Researcher: The target is a protein-glutamate methylesterase from Marinitoga, possibly just one domain of it: MITIKVIIGASAGGPAALKTLFSFEEKLKYPIILAMHNLDNQTSNFKDYLENISKQKVNIVKGFTELKSGIYIPEGGKDIIFSSKRVVSVIKNTGPVSPSINKLFDSLYPYIDKNTYIFLLGGLGNDGVKGLKKIENSKAKIYIQNDAQFPYMTERAIQSLTKYFERSIKELNRILIDLNRGDFI

The starting minibinder is: MNEEVEKVREKFLAALAAGNRAELHRAAAEYDAIFYQATGEGDTEKITELAELHQELVREYRKQ

Predicted complex (target, then binder):
Amino acid sequence: MITIKVIIGASAGGPAALKTLFSFEEKLKYPIILAMHNLDNQTSNFKDYLENISKQKVNIVKGFTELKSGIYIPEGGKDIIFSSKRVVSVIKNTGPVSPSINKLFDSLYPYIDKNTYIFLLGGLGNDGVKGLKKIENSKAKIYIQNDAQFPYMTERAIQSLTKYFERSIKELNRILIDLNRGDFI
Amino acid sequence: MNEEVEKVREKFLAALAAGNRAELHRAAAEYDAIFYQATGEGDTEKITELAELHQELVREYRKQ
Repeated sequence: MITIKVIIGASAGGPAALKTLFSFEEKLKYPIILAMHNLDNQTSNFKDYLENISKQKVNIVKGFTELKSGIYIPEGGKDIIFSSKRVVSVIKNTGPVSPSINKLFDSLYPYIDKNTYIFLLGGLGNDGVKGLKKIENSKAKIYIQNDAQFPYMTERAIQSLTKYFERSIKELNRILIDLNRGDFI
Repeated sequence: MNEEVEKVREKFLAALAAGNRAELHRAAAEYDAIFYQATGEGDTEKITELAELHQELVREYRKQ
């Protein structure tokens, strides 16, 4: 039974960070839901990149999709959201960036439990910060990258939040591996 | 400098100077797309140029 879920927000510099973050030797036993700001027409190229660096199945979410193992990203021009504890879907993006990290985190709130892990990686601006502020006192464990290539999004999160962990991208990779082996507490 | 990398540099800096948030995010996404495409192609020269550009873009963004 899959009980762990990892939700990741990223912006500028995200692809380089993900190369380190998704360095795995084993097949994931849980879902990773990823909102990384991207151009609408680059989803297929991004999927191929993620499959190449991670060696995991990457699913492009186009409608209601049950979460199993692997990585989940929205189709271009859409925002990925939680529709239930184990189901994601997409909605049309209406904001300045797609996919919206804030909408993903906001939609997650009703479905958070002690096995919910949230990573905020680097980027520009503050997408994701408002969503994290809403959920910081939940059961989710919130990790903010401390060595981001573009550190502004993570700095704004740190300035806004009072309940989080700071980790390097290599430490975040270790967390993902330990979760997969049942070793993380 | 690679022509594609120079174009994204120009877009980013112009958007930053104009305060155009939507164009800034678009230029950043273009930067990232060049990176993951260059990685897939094994284009180490382009990857190196992007790393150098990164430092410039961070420096300019902080001035705002």

Modeller: All structures and binding changes here come from a model's assessment of each variant's interface, not from measurement.

Researcher: The first round edits the binder with F12I, L24A and Y61F. What happens?

Modeller: Together they are predicted to weaken binding. All three original side chains touch the target's L124, though L24 only just. I12 and A24 make no lasting target contact, and F61 keeps only the target's Y152. Uncovering L124 may be the cost, but no single edit can be blamed.

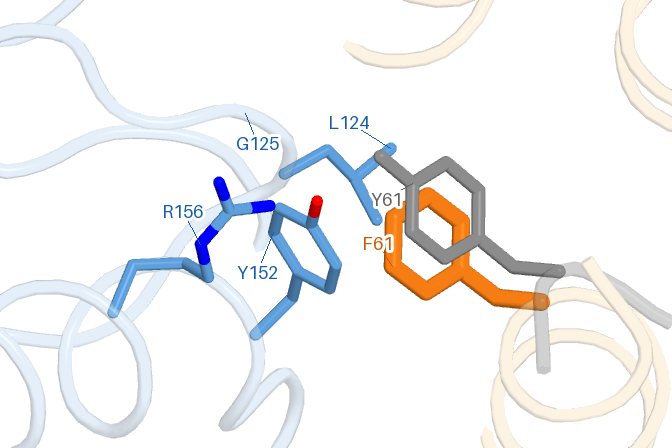
Y61F beside target L124, G125, Y152 and R156, with the old side chain gray, the new one orange and target residues blue. Each close-up shows one of several predicted models, with close polar atoms joined by dashes; the text goes by what most predictions agree on, which may be fewer bonds.

Researcher: What about L24R on the starting design?

Modeller: Binding is much less likely, by the model. L24, in the binder's second helix, grazes target L124, and with arginine there the binder cannot be placed reliably. A charge probably suits this greasy spot poorly.

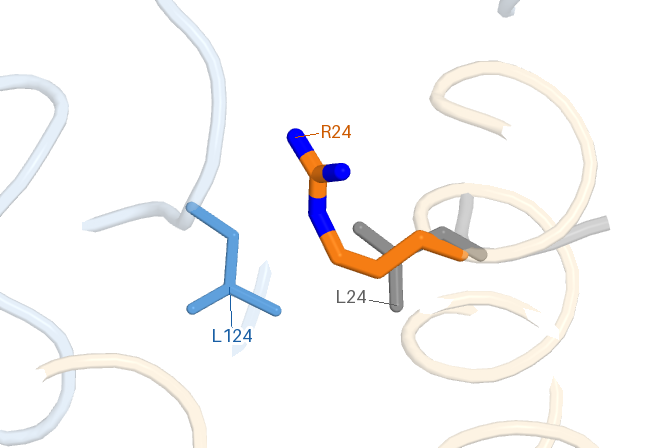
L24R beside target L124.

Researcher: And D32Q, further along that helix?

Modeller: It is predicted to strengthen binding and becomes the baseline. Aspartate lies against target A12 and P15 and hydrogen-bonds to the G13 backbone. Glutamine keeps P15 and bonds instead to the target's H37 backbone and N38, plausibly because it is longer and can donate hydrogen bonds as well as accept them. Binder L24 also settles against target L124.

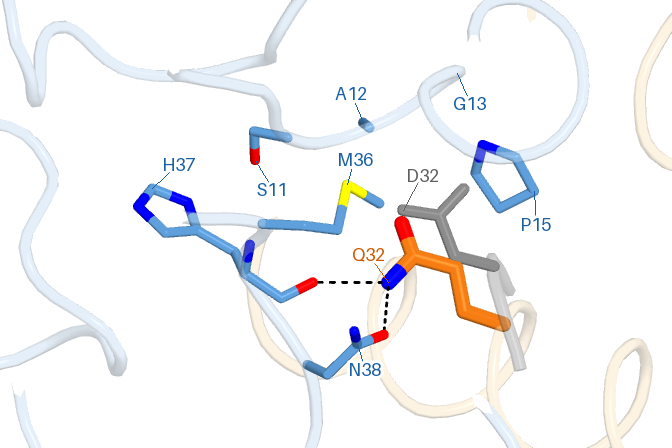
D32Q among target S11, A12, G13, P15, M36, H37 and N38.

Researcher: How does Y61G fare, in the third helix?

Modeller: The model predicts much weaker binding. The tyrosine rests on target L124 and F150, whereas glycine has no side chain to offer, and binder L24 loses L124 too. That suggests this hydrophobic patch needs covering, though glycine may also loosen the helix.

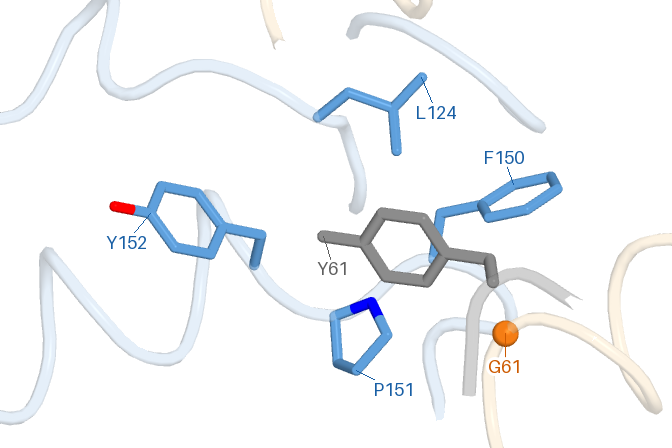
Y61G near target L124, F150, P151 and Y152.

Researcher: Suppose A33R, V58R and Y61E come together.

Modeller: They are predicted to be very harmful. In the baseline, A33 sits against target Q42, V58 against Q149 and F150, and Y61 against L124 and F150. The variant has no dependable bound arrangement, so its contacts are unknown. Two new charges facing a hydrophobic patch are a plausible cause, but the edits aren't separated.

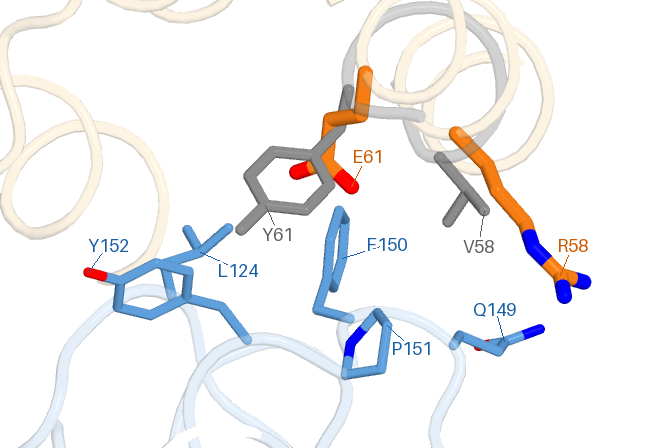
V58R and Y61E laid onto the earlier design's pose, with target L124, Q149, F150, P151 and Y152.

Researcher: What do A28L, G40R and H54N do?

Modeller: This variant is more likely to bind, by the model, and all three edits enter the baseline. Where alanine only brushes target A12 and L124, leucine packs against both, plus G13 and F150. G40 has no regular partner, but arginine hydrogen-bonds to target S44 and N45 and forms a salt bridge with D48. N54 keeps histidine's bond to target Q149 while giving up its packing on Q149 and F150.

Binder H25 also gains bonds to target S11 and H37, although binder R21 loses one to the L124 backbone. Better filling and charge pairing could both contribute, so the credit is shared.

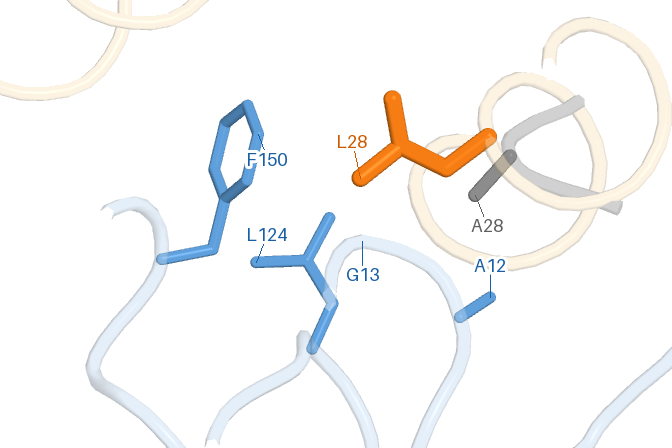
A28L among target A12, G13, L124 and F150.

Researcher: Next come Q32N, F35N and R40Y.

Modeller: Predicted binding weakens sharply. The shorter N32 bonds to the target's A12 backbone instead of G13, H37 and N38. N35 loses phenylalanine's packing on target Y49. Y40 lies against target D48 but, being uncharged, forms no salt bridge, and the S44 and N45 bonds go too. Any of these losses could matter.

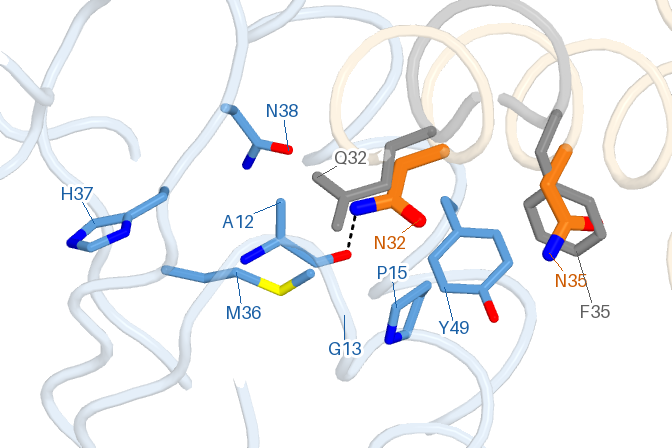
Q32N and F35N with target A12, G13, P15, M36, H37, N38 and Y49.

Researcher: What if Y36F removes just a hydroxyl?

Modeller: That is predicted to be harmless, with no gain, so the baseline keeps tyrosine. Binder residues 36 and 32 both lose their hydrogen bonds to target N38, but the ring still packs on N45, F46 and Y49 and adds P15. The ring seems to matter more than its hydroxyl.

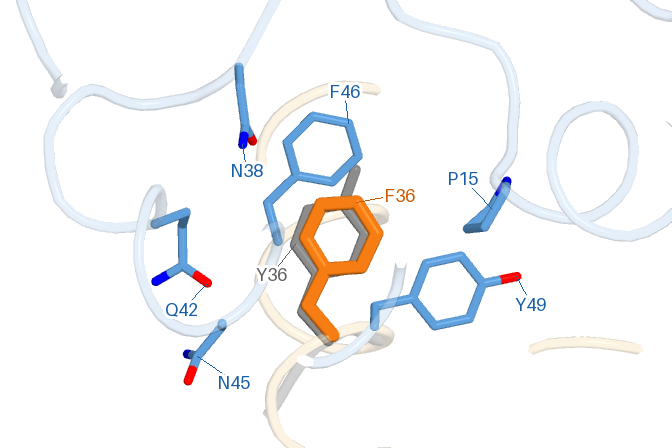
Y36F among target P15, N38, Q42, N45, F46 and Y49.

Researcher: How about L24I?

Modeller: It is predicted to weaken binding, so leucine stays. Both side chains pack against target L124, and the contacts don't explain the difference. Isoleucine branches right beside the backbone, which may suit this helix less well.

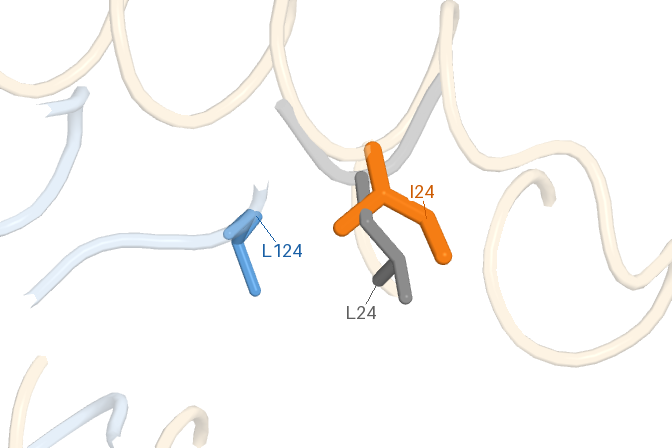
L24I beside target L124.

Researcher: And Q32D, restoring the starting residue?

Modeller: Predicted binding is about unchanged, and Q32 stays. Aspartate keeps the target's G13 backbone bond and P15 contact but loses A12, H37 and N38. Binder Y36 trades target N38 for P15, and binder R21 gains L124. Glutamine's earlier advantage apparently depends on context, perhaps mattering less once the interface has other supports.

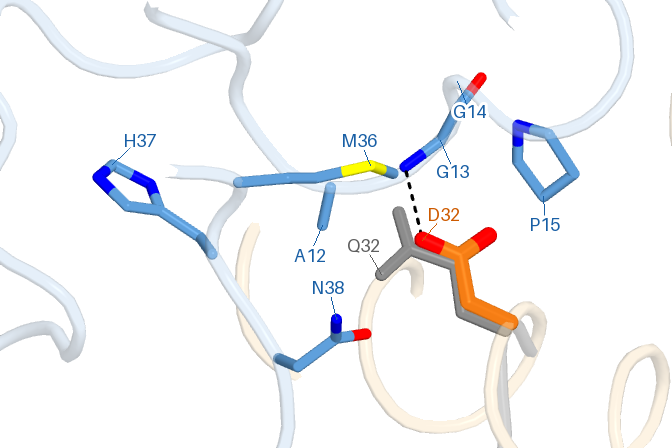
Q32D among target A12, G13, G14, P15, M36, H37 and N38.

Researcher: What follows from H25F, Y36V and L57I?

Modeller: The design is far less likely to bind, by the model. Phenylalanine cannot make H25's hydrogen bonds to target S11 and H37, and lies against V97, L124 and G125. The small V36 reaches target P15 and Y49 but loses N38, N45 and F46. I57 packs on target F150, which leucine hardly touches. Other contacts shift as well, so the damage can't be assigned to one edit.

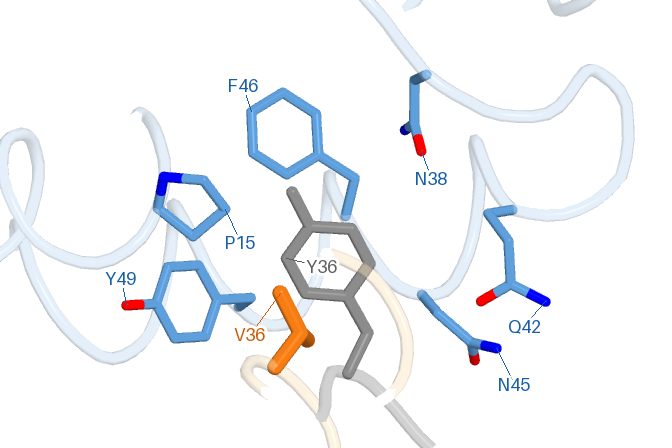
Y36V among target P15, N38, Q42, N45, F46 and Y49.

Researcher: And L57V alone?

Modeller: It is predicted to be very harmful. Valine packs more against target F150 than leucine does, yet binder F12 loses F150, and binder H25 and Q32 lose target A12. Like isoleucine, valine branches near the backbone, and it may disturb how the binder's helices fit together.

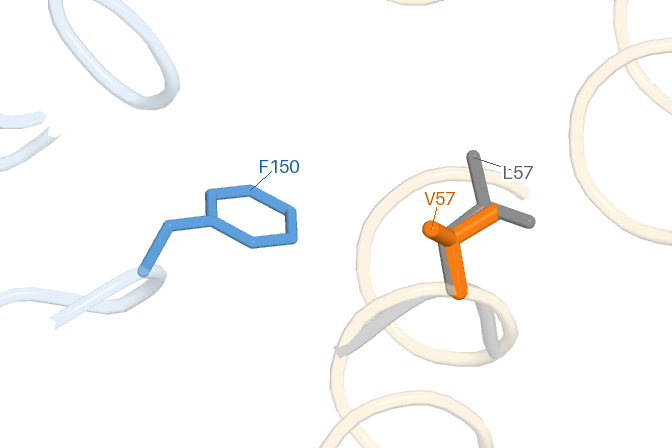
L57V beside target F150.

Researcher: What about F12L with F35M?

Modeller: The pair is predicted to weaken binding. In the first helix, L12 loses phenylalanine's contact with target F150. M35 only skims target P15 and Y49, where the ring packs on Y49. Binder V58 also leaves F150, and new contacts elsewhere, including binder T39 with target N52, don't compensate. Flat rings may fit these aromatic partners better, though neither edit is isolated.

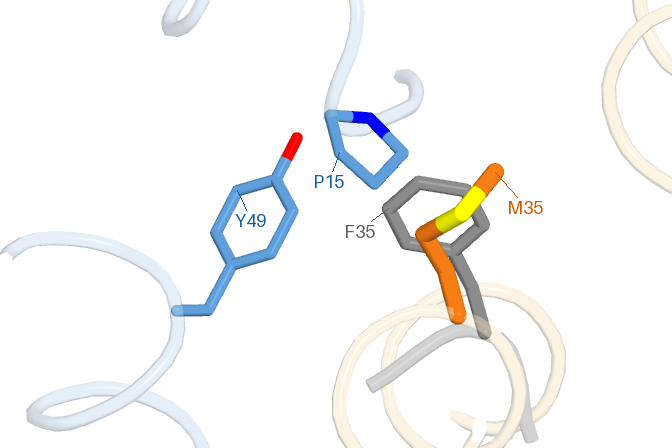
F35M near target P15 and Y49.

Researcher: How do L24M and A29K fare?

Modeller: They are predicted to be helpful, and both join the baseline. A29 touches only target L39, while lysine's long chain lies along H37, N38 and L39, with no salt bridge. M24 touches target L124 more lightly than leucine, and binder R21 regains its bond to that residue's backbone. Lysine's reach is a plausible reason, but either edit could be responsible.

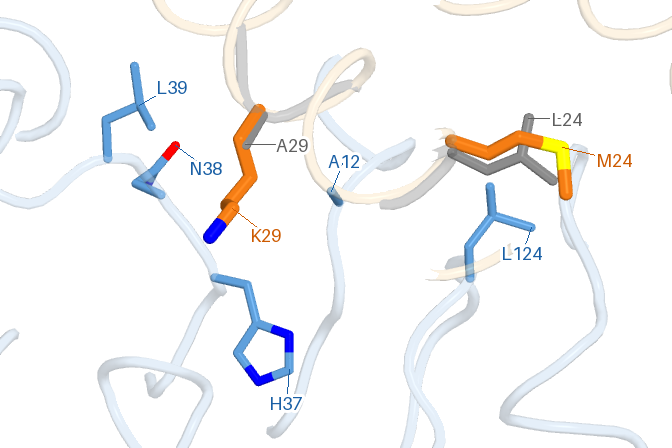
A29K and L24M with target A12, H37, N38, L39 and L124.

Researcher: Does K29R change anything?

Modeller: The model rates it neutral for binding, so lysine remains. Arginine covers the same target H37, N38 and L39, and binder H25 picks up target V97. Either long, positive side chain seems to serve.

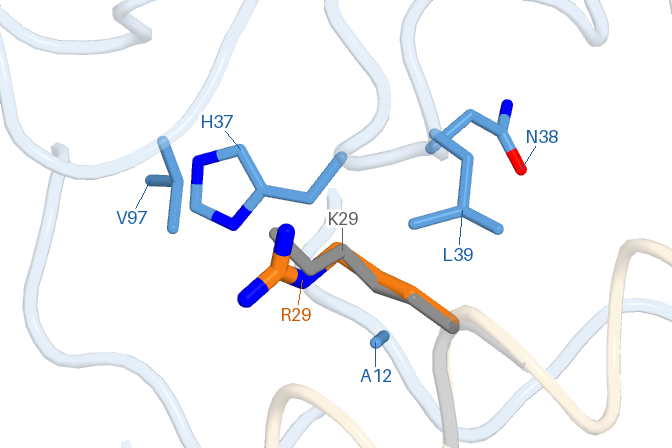
K29R near target A12, H37, N38, L39 and V97.

Researcher: And V58P?

Modeller: It is predicted to weaken binding greatly. Valine packs on target Q149 and F150, and with proline the model finds no convincing placement for the binder. Proline lacks the backbone hydrogen a helix needs, so it probably distorts the third helix.

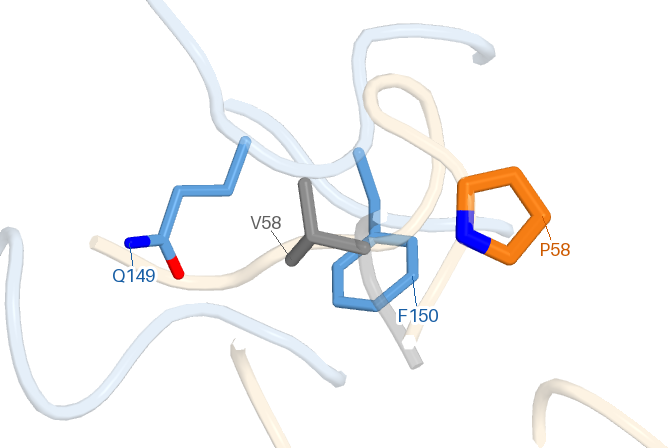
V58P laid onto the earlier design's pose, with target Q149 and F150.

Researcher: Which design comes out best overall?

Modeller: The one carrying L24M, A28L, A29K, D32Q, G40R and H54N, which is far more likely to bind than the start, by the model, and has a confidently predicted interface: MNEEVEKVREKFLAALAAGNRAEMHRALKEYQAIFYQATREGDTEKITELAELNQELVREYRKQ

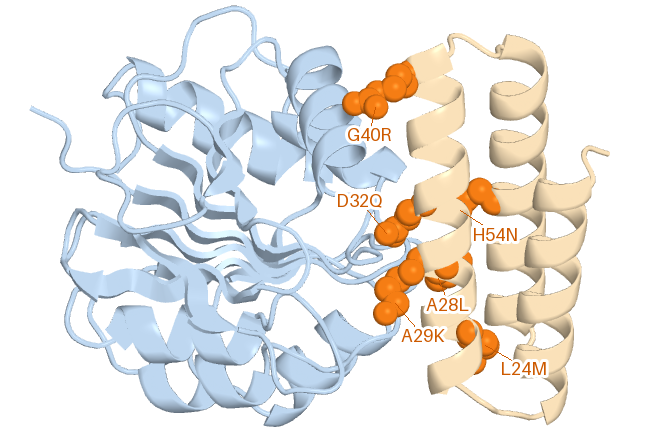
The whole final complex, with the target pale blue, the binder pale orange and side chains that differ from the start as orange spheres.

Researcher: So what does this target want from a binder?

Modeller: The predictions favor hydrophobic cover for target L124 and F150, supplied by binder F12, L28, V58 and Y61. They also favor aromatic rings at binder positions 35 and 36, against the target surface formed by P15, F46 and Y49, with the hydroxyl at 36 optional.

The preferred design adds polar partners: binder H25 for target S11 and H37, R40 for S44, N45 and D48, and N54 for Q149. Position 32 takes glutamine or, in the later context, aspartate, and position 29 takes lysine or arginine along target H37 to L39. Many of these preferences rest on grouped edits and are less certain individually.

Single edits argue against arginine or isoleucine at binder position 24, valine at 57, proline at 58 and glycine at 61. More broadly, the predictions favor keeping the rings, leaving the hydrophobic patch free of added charges and preserving the helices that hold these side chains in place.